Designing an antibody against a Xanthobacteraceae helix-turn-helix protein

An arginine, with its long stem and charged tip, stands out in this site on a helix-turn-helix protein from Xanthobacteraceae. The binder is an antibody Fv, numbered sequentially along its heavy and light chains. All structures and binding changes here come from computation, and no measurement confirms them.

The target sequence is MQFPPVSVRQIAAACALLGLTRSELSARAGVEDAILAGLDRAPPDDILIETLRQTLEAAGVDFIDGGAPGVRLRPPPEGLRADQLNASNDG

The starting design is VH: QVQLVQSGAEVKKPGSSVKVSCKASGGTFRNLDISWVRQAPGQGLEWMGGIFIISGVTNYAQKFQGRVTITADESTSTAYMELSSLRSEDTAVYYCARERFLGPSGSALDVWGQGTMVTVSS VL: QSVLTQPPSVSGAPGQRVTISCTGGNSNIGADSAIHWYQQLPGAAPKLLIYGNDKRRSGVPDRFSGSQSGTSASLAITGLQADDEADYYCQSYDSSRRLFFFGGGTQLTVL

Predicted complex (target, then binder):
């Protein structure tokens, strides 16, 4: 399965929305800080971009593809009342 | 609504190892960040280390560096903590907990397992 | 070594207000991070009670509140109830080292 590529600008926006510093992204993704510092200067390879996309999605964003690219904070799980929500059997 | 269910109590001899499991349900396992925290009887909470499951990156408190190994198995939705070279001072309840990133506020532990008692005795 | 200091115990009568302090030094990372609070009832796992200094988790009564000033944070409990008898922990996070630091804990007794 292949995801649409995200841009360096979408990655930066995701970090801003999450309040995630470059150091925190480095630690979470297992990517050296110096590599992240250089993202704006040269196009990163596809493996690096996919690593960063996965890391940021796990941290709580959705990347929006298509003609109007963007990023949004992932909404919390649907906040149904207990009488409407039974998937977890939490009673 | 993530739930964490841990393996049962263990009794171990000094010098051996213990591996405690933490099975997650109710969420997307690979998106979880899991910490391990222990509590000796009558004592406070002590953070041991954690894992970002998506990347496999781990980090450990200095006190446990070299003795603790934290892993995750996506196929079973289970995280593990293994503590080696056990001593009587390692007798404690061991908890797994989900790390929640809160931006500039840092991270907190917002979902906890029920705890696993590990007793180390001769 | 804990970098967050809590009183070992506090007590109050039912209906009263108590506060539990959590104080860090210059090296406590608390200047860059919020304080989170946990309640641990006897025999139970800890539960996150207050996060981000002053935000209550869903289901936490309004009589629990948090505040922060400088290198110090406080958990206040008003309308004290017997069921509030528990250990309370503050926690900070060092994002540069990815380390969690817990205070030593405060045993709340309701008399």
């Amino acid at each position: 399965m292949q995801f649409p590529p995200v841009s360096v600008r979408q990655i930066a926006a995701a970090c801003a929305l999450l309040g995630l510093t470059r150091s925190e992204l480095s630690a979470r993704a297992g990517v050296e800080d110096a590599i992240l510092a250089g993202l704006d200067r040269a196009p990163p390879d596809d493996i690096l971009i996919e690593t960063l996309r996965q890391t940021l999605e796990a941290a709580g964003v959705d990347f929006i593809d298509g003609g109007a690219p963007g990023v949004r904070l992932r909404p919390p799980p649907e906040g149904l009342r207990a009488d409407q929500l039974n998937a977890s059997n939490d009673g | 609504q993530v739930q964490l269910v841990q393996s049962g109590a263990e009794v171990k001899k000094p010098g051996s190892s213990v591996k405690v499991s933490c099975k997650a349900s109710g969420g997307t396992f690979r998106n979880l960040d899991i910490s391990w925290v222990r509590q000796a009887p009558g004592q406070g909470l002590e953070w041991m280390g954690g894992i970002f499951i998506i990347s496999g990156v781990t980090n450990y408190a200095q006190k446990f560096q070299g003795r603790v190994t934290i892993t995750a198995d996506e196929s079973t939705s289970t995280a593990y903590m293994e503590l080696s070279s056990l001593r009587s001072e390692d007798t404690a309840v061991y908890y797994c907990a989900r790390e929640r990133f809160l931006g500039p506020s840092g991270s907190a532990l917002d979902v906890w397992g029920q705890g696993t008692m590990v007793t180390v005795s001769s | 070594q804990s970098v967050l200091t809590q009183p070992p115990s506090v007590s109050g009568a039912p209906g009263q207000r108590v506060t539990i302090s959590c104080t860090g030094g210059n090296s406590n990372i608390g200047a860059d991070s919020a304080i989170h609070w946990y309640q641990q009832l006897p025999g139970a796992a800890p539960k996150l009670l207050i996060y981000g200094n002053d935000k209550r988790r869903s289901g936490v009564p309004d009589r629990f509140s948090g505040s922060q000033s400088g290198t110090s944070a406080s958990l206040a409990i008003t309308g004290l109830q017997a069921d509030d008898e528990a250990d309370y922990y503050c926690q900070s996070y060092d994002s540069s080292r990815r380390l969690f630091f817990f205070g030593g804990g405060t045993q709340l007794t309701v008399l």

Each design is compared with the baseline, the best so far. The first baseline has no reliably modelled position on the target.

1. What do heavy V57N in CDR-H2 and heavy P104A in CDR-H3 do together? Predicted binding is weaker. The mutations add polarity and free the backbone, but neither version docks convincingly, so contacts cannot explain the loss.

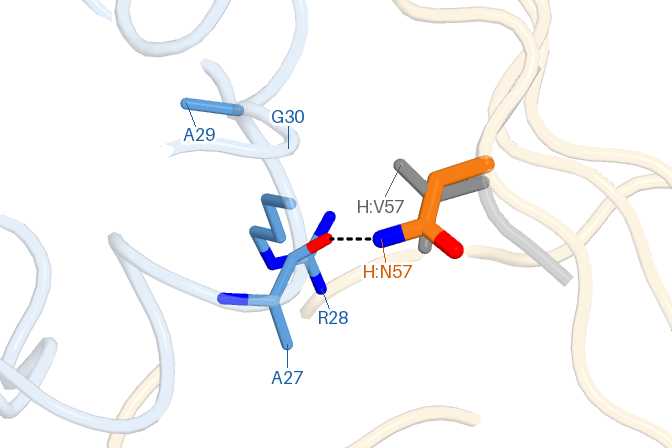
Heavy V57N is shown with target A27, R28, A29 and G30, with the old side chain gray, the new one orange and the target's residues blue. The close-ups each come from a single predicted structure, whose polar contacts are dashed; a bond that most other predictions lack is treated as absent in the text.

2. How does heavy P104L fare alone? It is a poorer predicted binder. Leucine trades proline's rigidity for greasy bulk, and the placement remains uncertain.

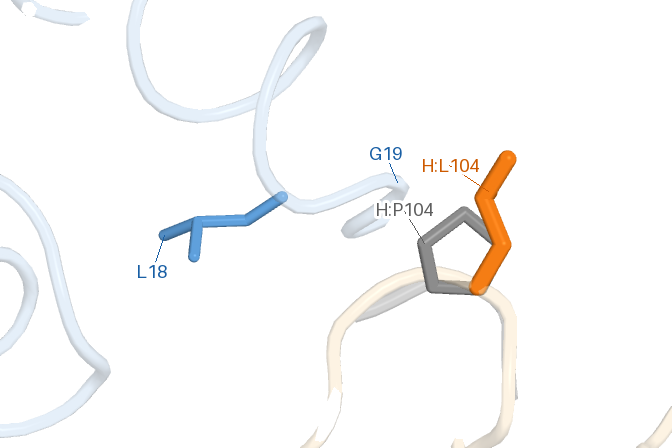
Heavy P104L is shown with target L18 and G19.

3. What follows from heavy F101G in CDR-H3 with light S95G in CDR-L3? The pair is computed to be unfavorable. Glycines remove a ring and a hydroxyl and may loosen both loops, but there is no trustworthy complex to inspect.

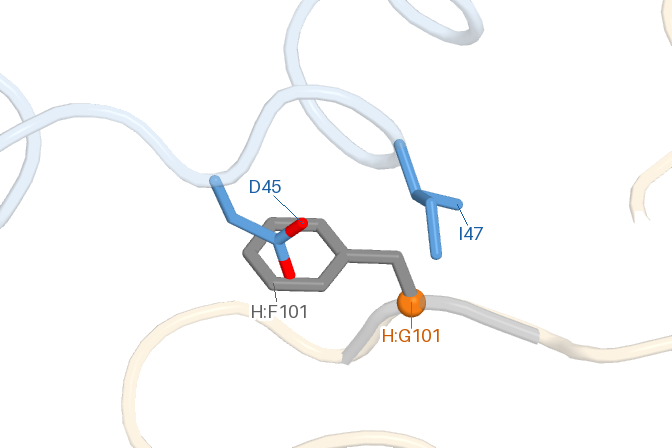
Heavy F101G is shown with target D45 and I47.

4. What about heavy F101Y? Predicted binding weakens. Tyrosine only adds a hydroxyl to the ring, and with docking still unresolved, the cause is unclear.

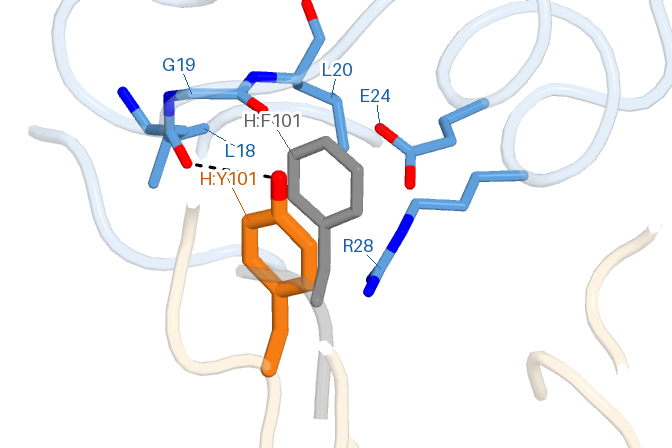
Heavy F101Y is shown with target L18, G19, L20, E24 and R28.

5. What does light R57T do in CDR-L2? Predicted binding is stronger, and the mutation enters the baseline. A credible complex now appears, with the threonine against target L80. A short, uncharged side chain plausibly suits this leucine better than a long, charged one.

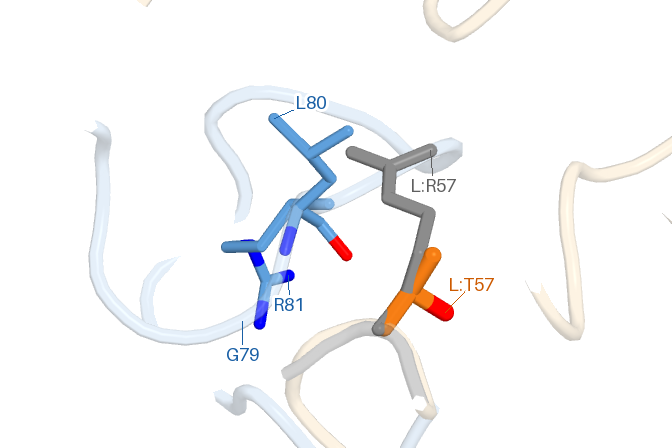
Light R57T is shown with target G79, L80 and R81.

6. How does light R98Y in CDR-L3 compare? It is a far poorer predicted binder. The arginine has no lasting contact with the target, yet with tyrosine the docking becomes uncertain again. No lost contact accounts for this.

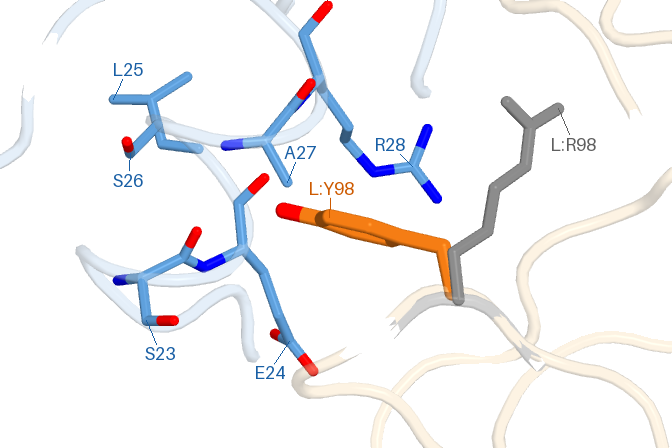
Light R98Y is shown with target residues S23 through R28.

7. What happens with heavy R100Y and heavy L109M, both in CDR-H3? Predicted binding is much stronger, and both are carried forward. The arginine lies against target P77 and L80, while the tyrosine also reaches P76. Aromatic rings sit well on prolines, making this a likely source of the gain. However, the binder also shifts, and heavy 109, though it has no steady target contact before or after, may contribute indirectly.

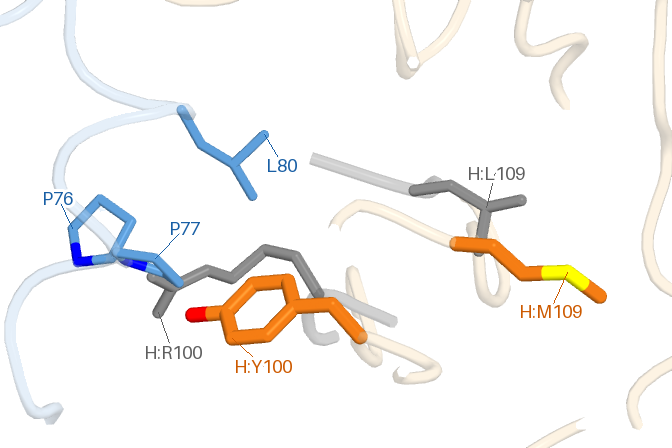
Heavy R100Y and L109M are shown with target P76, P77 and L80.

8. What comes of heavy F52M and S55I in CDR-H2, plus heavy P104I? The set is computed to be highly unfavorable, and the docking turns unreliable. In the baseline, heavy F52 rests on target R28, heavy S55 hydrogen-bonds to the R28 backbone and meets A29, and heavy P104 grazes G19. Losing the ring or the hydroxyl could matter, but the effects cannot be separated.

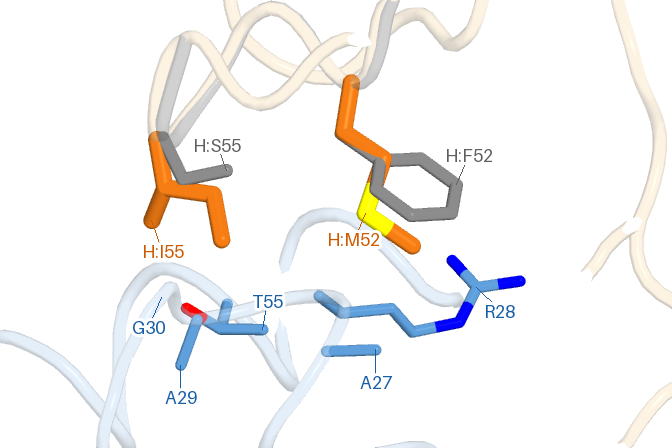
Heavy S55I and F52M are shown with target A27, R28, A29, G30 and T55.

9. And heavy F52I by itself? Predicted binding is weaker. Isoleucine still touches target R28, but heavy F101 loses its own contact with that arginine. A flat aromatic face probably holds R28 in a way that a branched chain cannot.

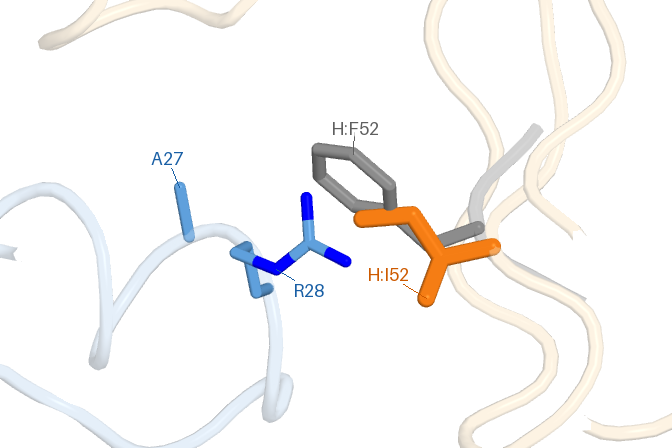
Heavy F52I is shown with target A27 and R28.

10. How do heavy F101N, G103F and S105T fare in CDR-H3? They make a poorer predicted binder, in a shifted position. Heavy F101 covers target G19, L20 and R28, whereas asparagine offers a hydrogen bond to the L18 backbone instead. Heavy F103 presses on L18 and G19, which glycine only skims, and heavy 105 stays clear. These gains may not repay the lost ring.

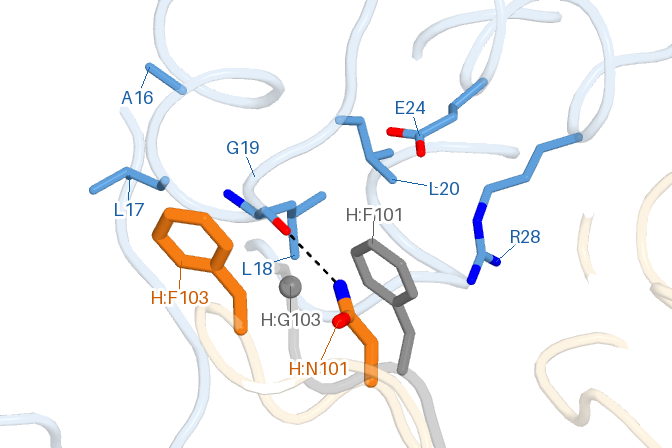
Heavy F101N and G103F are shown with target L18, G19, L20, E24 and R28.

11. What is the effect of heavy F52S with light T57P? Predicted binding is far weaker, and no dependable complex remains. Serine removes the ring beside target R28, while proline constrains the backbone where threonine brushes G79 and L80. Either could be responsible.

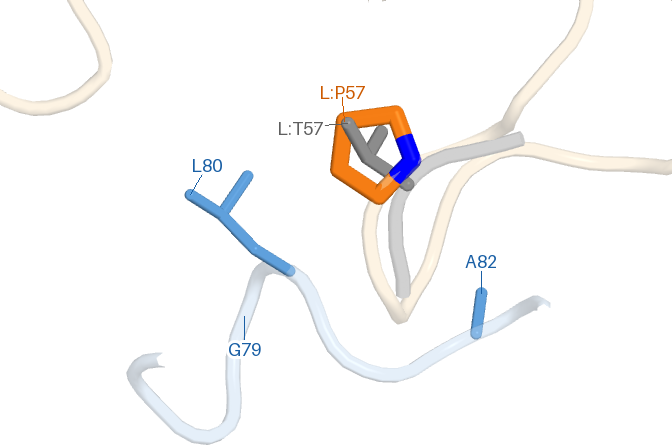
Light T57P is shown with target G79, L80 and A82.

12. What about heavy F101V with light T57H? The pair is computed to be very unfavorable, and the binder shifts. Histidine meets target L80 more fully than threonine does, but valine only skims L18, L20, R28 and A59. It seems too small to replace the ring's cover of G19, L20 and R28, though its effect is not isolated.

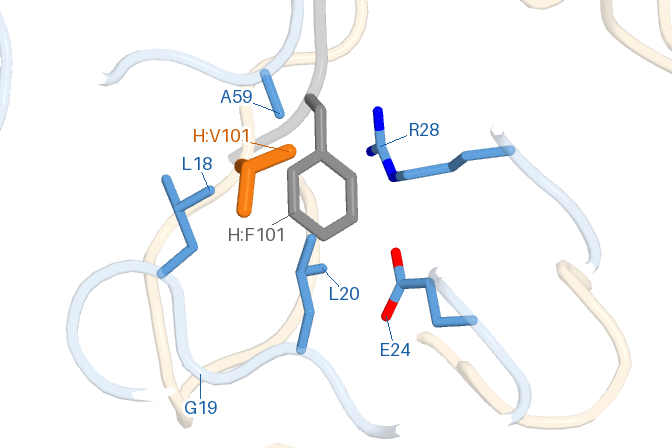
Heavy F101V is shown with target L18, G19, L20, E24, R28 and A59.

13. What do heavy S55T, heavy R98S in CDR-H3 and light R56Y in CDR-L2 do? Predicted binding is weaker. Threonine keeps serine's hydrogen bond to the target R28 backbone and its contact with A29. Heavy 98 loses a faint touch on P77, and light 56 trades one on D83 for others on R81 and L85. Such small differences leave the result unexplained.

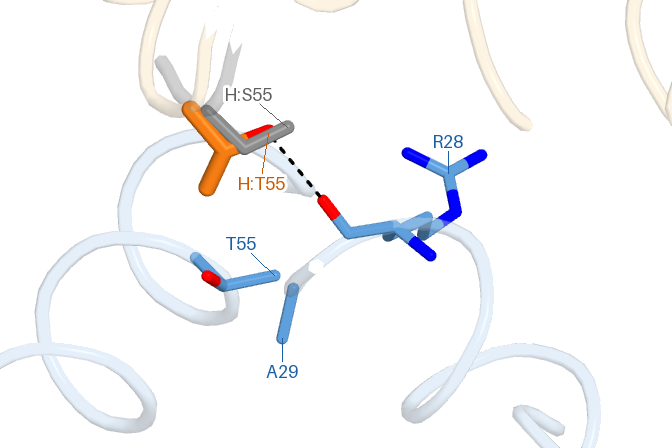
Heavy S55T is shown with target R28, A29 and T55.

14. How does heavy R98L fare with light R56V and S58E in CDR-L2? This design is a poorer predicted binder. The arginines' glancing contacts with target P77 and D83 disappear. Light E58 keeps serine's contact and backbone hydrogen bond with G79 and also meets E78. Removing positive charges and adding a negative one near these acidic residues may be the cost.

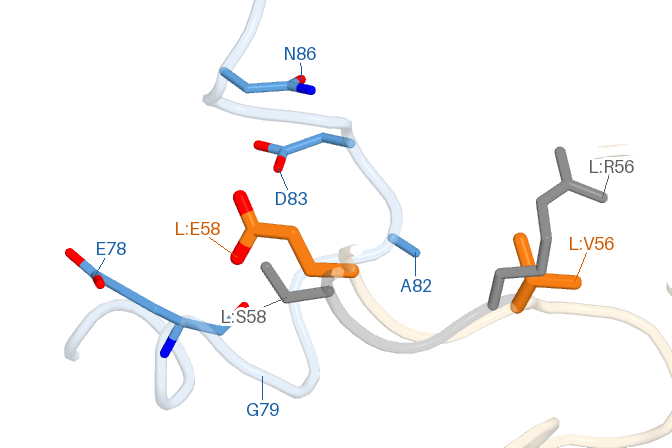
Light S58E and R56V are shown with target E78, G79 and D83.

15. What follows from heavy S105E and A108I in CDR-H3, with light L99A in CDR-L3? The set is computed to be favorable, and all of it joins the baseline. Isoleucine reaches target L80, which alanine does not, while the other positions make no steady target contact before or after. Added hydrophobic packing is a plausible cause, though no design tests it alone.

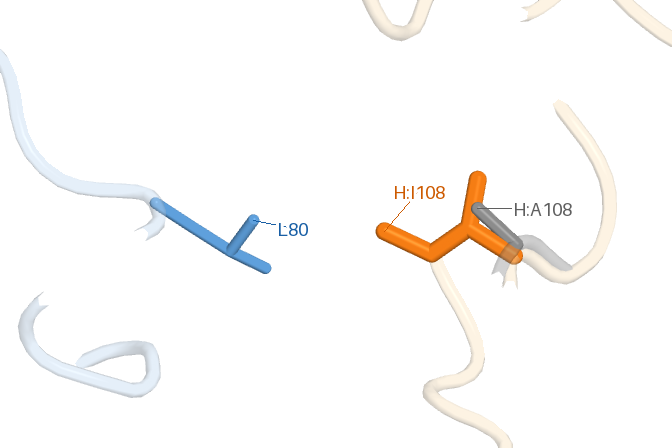
Heavy A108I is shown with target L80.

16. What happens with heavy I54A in CDR-H2, heavy G103Q and the framework mutation light Y51N? Predicted binding weakens. Alanine keeps target Q54 but loses A58. Asparagine only brushes L80, where tyrosine both packs and hydrogen-bonds to the backbone. Glutamine adds packing and backbone hydrogen bonds at L18 and G19. Elsewhere, heavy R30 gains Q54, and heavy F101 exchanges G19 and E24 for L18. The losses apparently outweigh the gains.

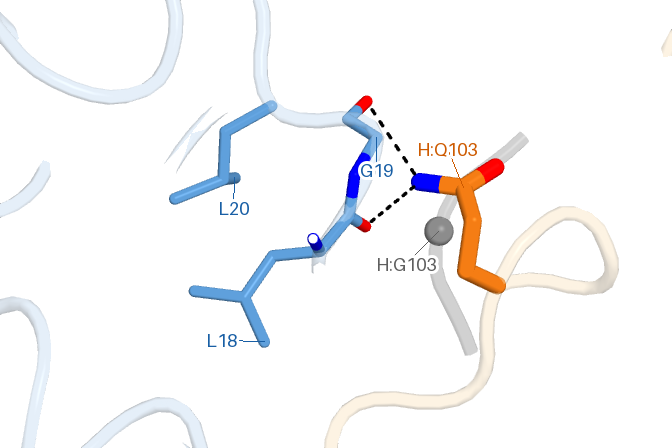
Heavy G103Q is shown with target L18, G19 and L20.

17. What do heavy N31R in CDR-H1 and light S33D in CDR-L1 do? Predicted binding is about the same, so the baseline stays. Arginine keeps asparagine's contact with target A58 and forms a salt bridge with E57, but it also approaches the positive R74, which may cancel the benefit. Light 33 stays off the target, while heavy R30 gains a hydrogen bond to Q54 and heavy F101 reaches L18.

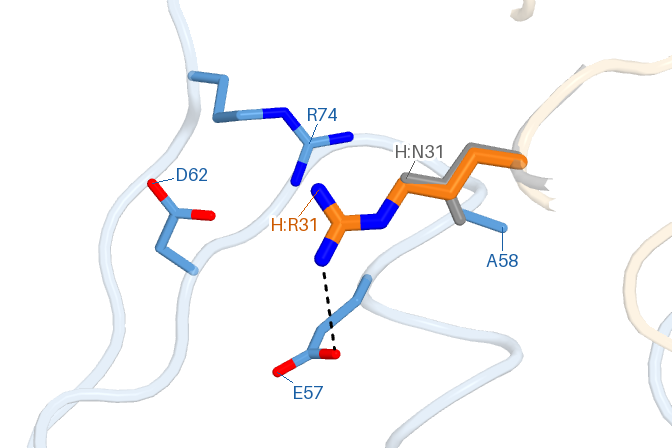
Heavy N31R is shown with target E57, A58, D62 and R74.

Design 15 is the best overall, a far better predicted binder than the start, with a confidently modelled interface. It carries heavy R100Y, S105E, A108I and L109M, and light R57T and L99A.

Its sequence is VH: QVQLVQSGAEVKKPGSSVKVSCKASGGTFRNLDISWVRQAPGQGLEWMGGIFIISGVTNYAQKFQGRVTITADESTSTAYMELSSLRSEDTAVYYCAREYFLGPEGSIMDVWGQGTMVTVSS VL: QSVLTQPPSVSGAPGQRVTISCTGGNSNIGADSAIHWYQQLPGAAPKLLIYGNDKRTSGVPDRFSGSQSGTSASLAITGLQADDEADYYCQSYDSSRRAFFFGGGTQLTVL

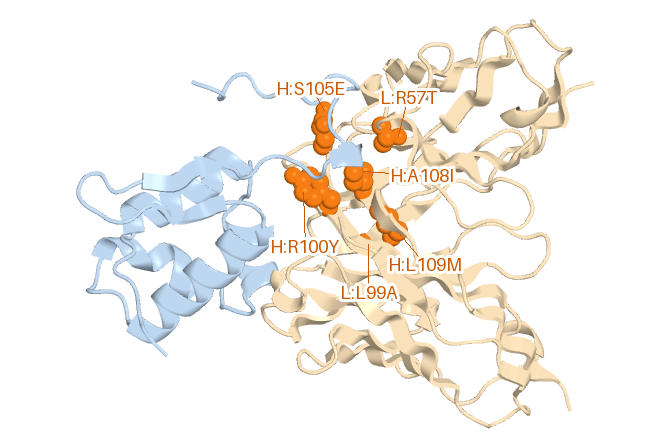
The final complex has the target in pale blue, the binder in pale orange and the side chains that differ from the start as orange spheres.

The predictions favor a binder that encloses target R28 and L80. At R28, they favor phenylalanines at heavy 52 and 101, a salt bridge from heavy D33, and a backbone hydrogen bond from the small, polar heavy S55. Heavy F101 also covers G19, L20 and E24, and light S95 hydrogen-bonds to E24.

Around L80, they favor uncharged packing: tyrosine at heavy 100, extending over P76 and P77, isoleucine at heavy 108, tyrosine at light 51 and a small threonine at light 57. Light S58 hydrogen-bonds to the neighboring target backbone, while heavy I54 and N31 cover the helix at A58. Several of these preferences rest on combined mutations or on modelled contacts alone.

The predictions argue against removing the rings at heavy 52 and 101, putting tyrosine at light 98 and, less certainly, shifting CDR-L2 toward negative charge. New polar contacts at the edge of the site show no predicted benefit when they come with lost packing or a nearby like charge.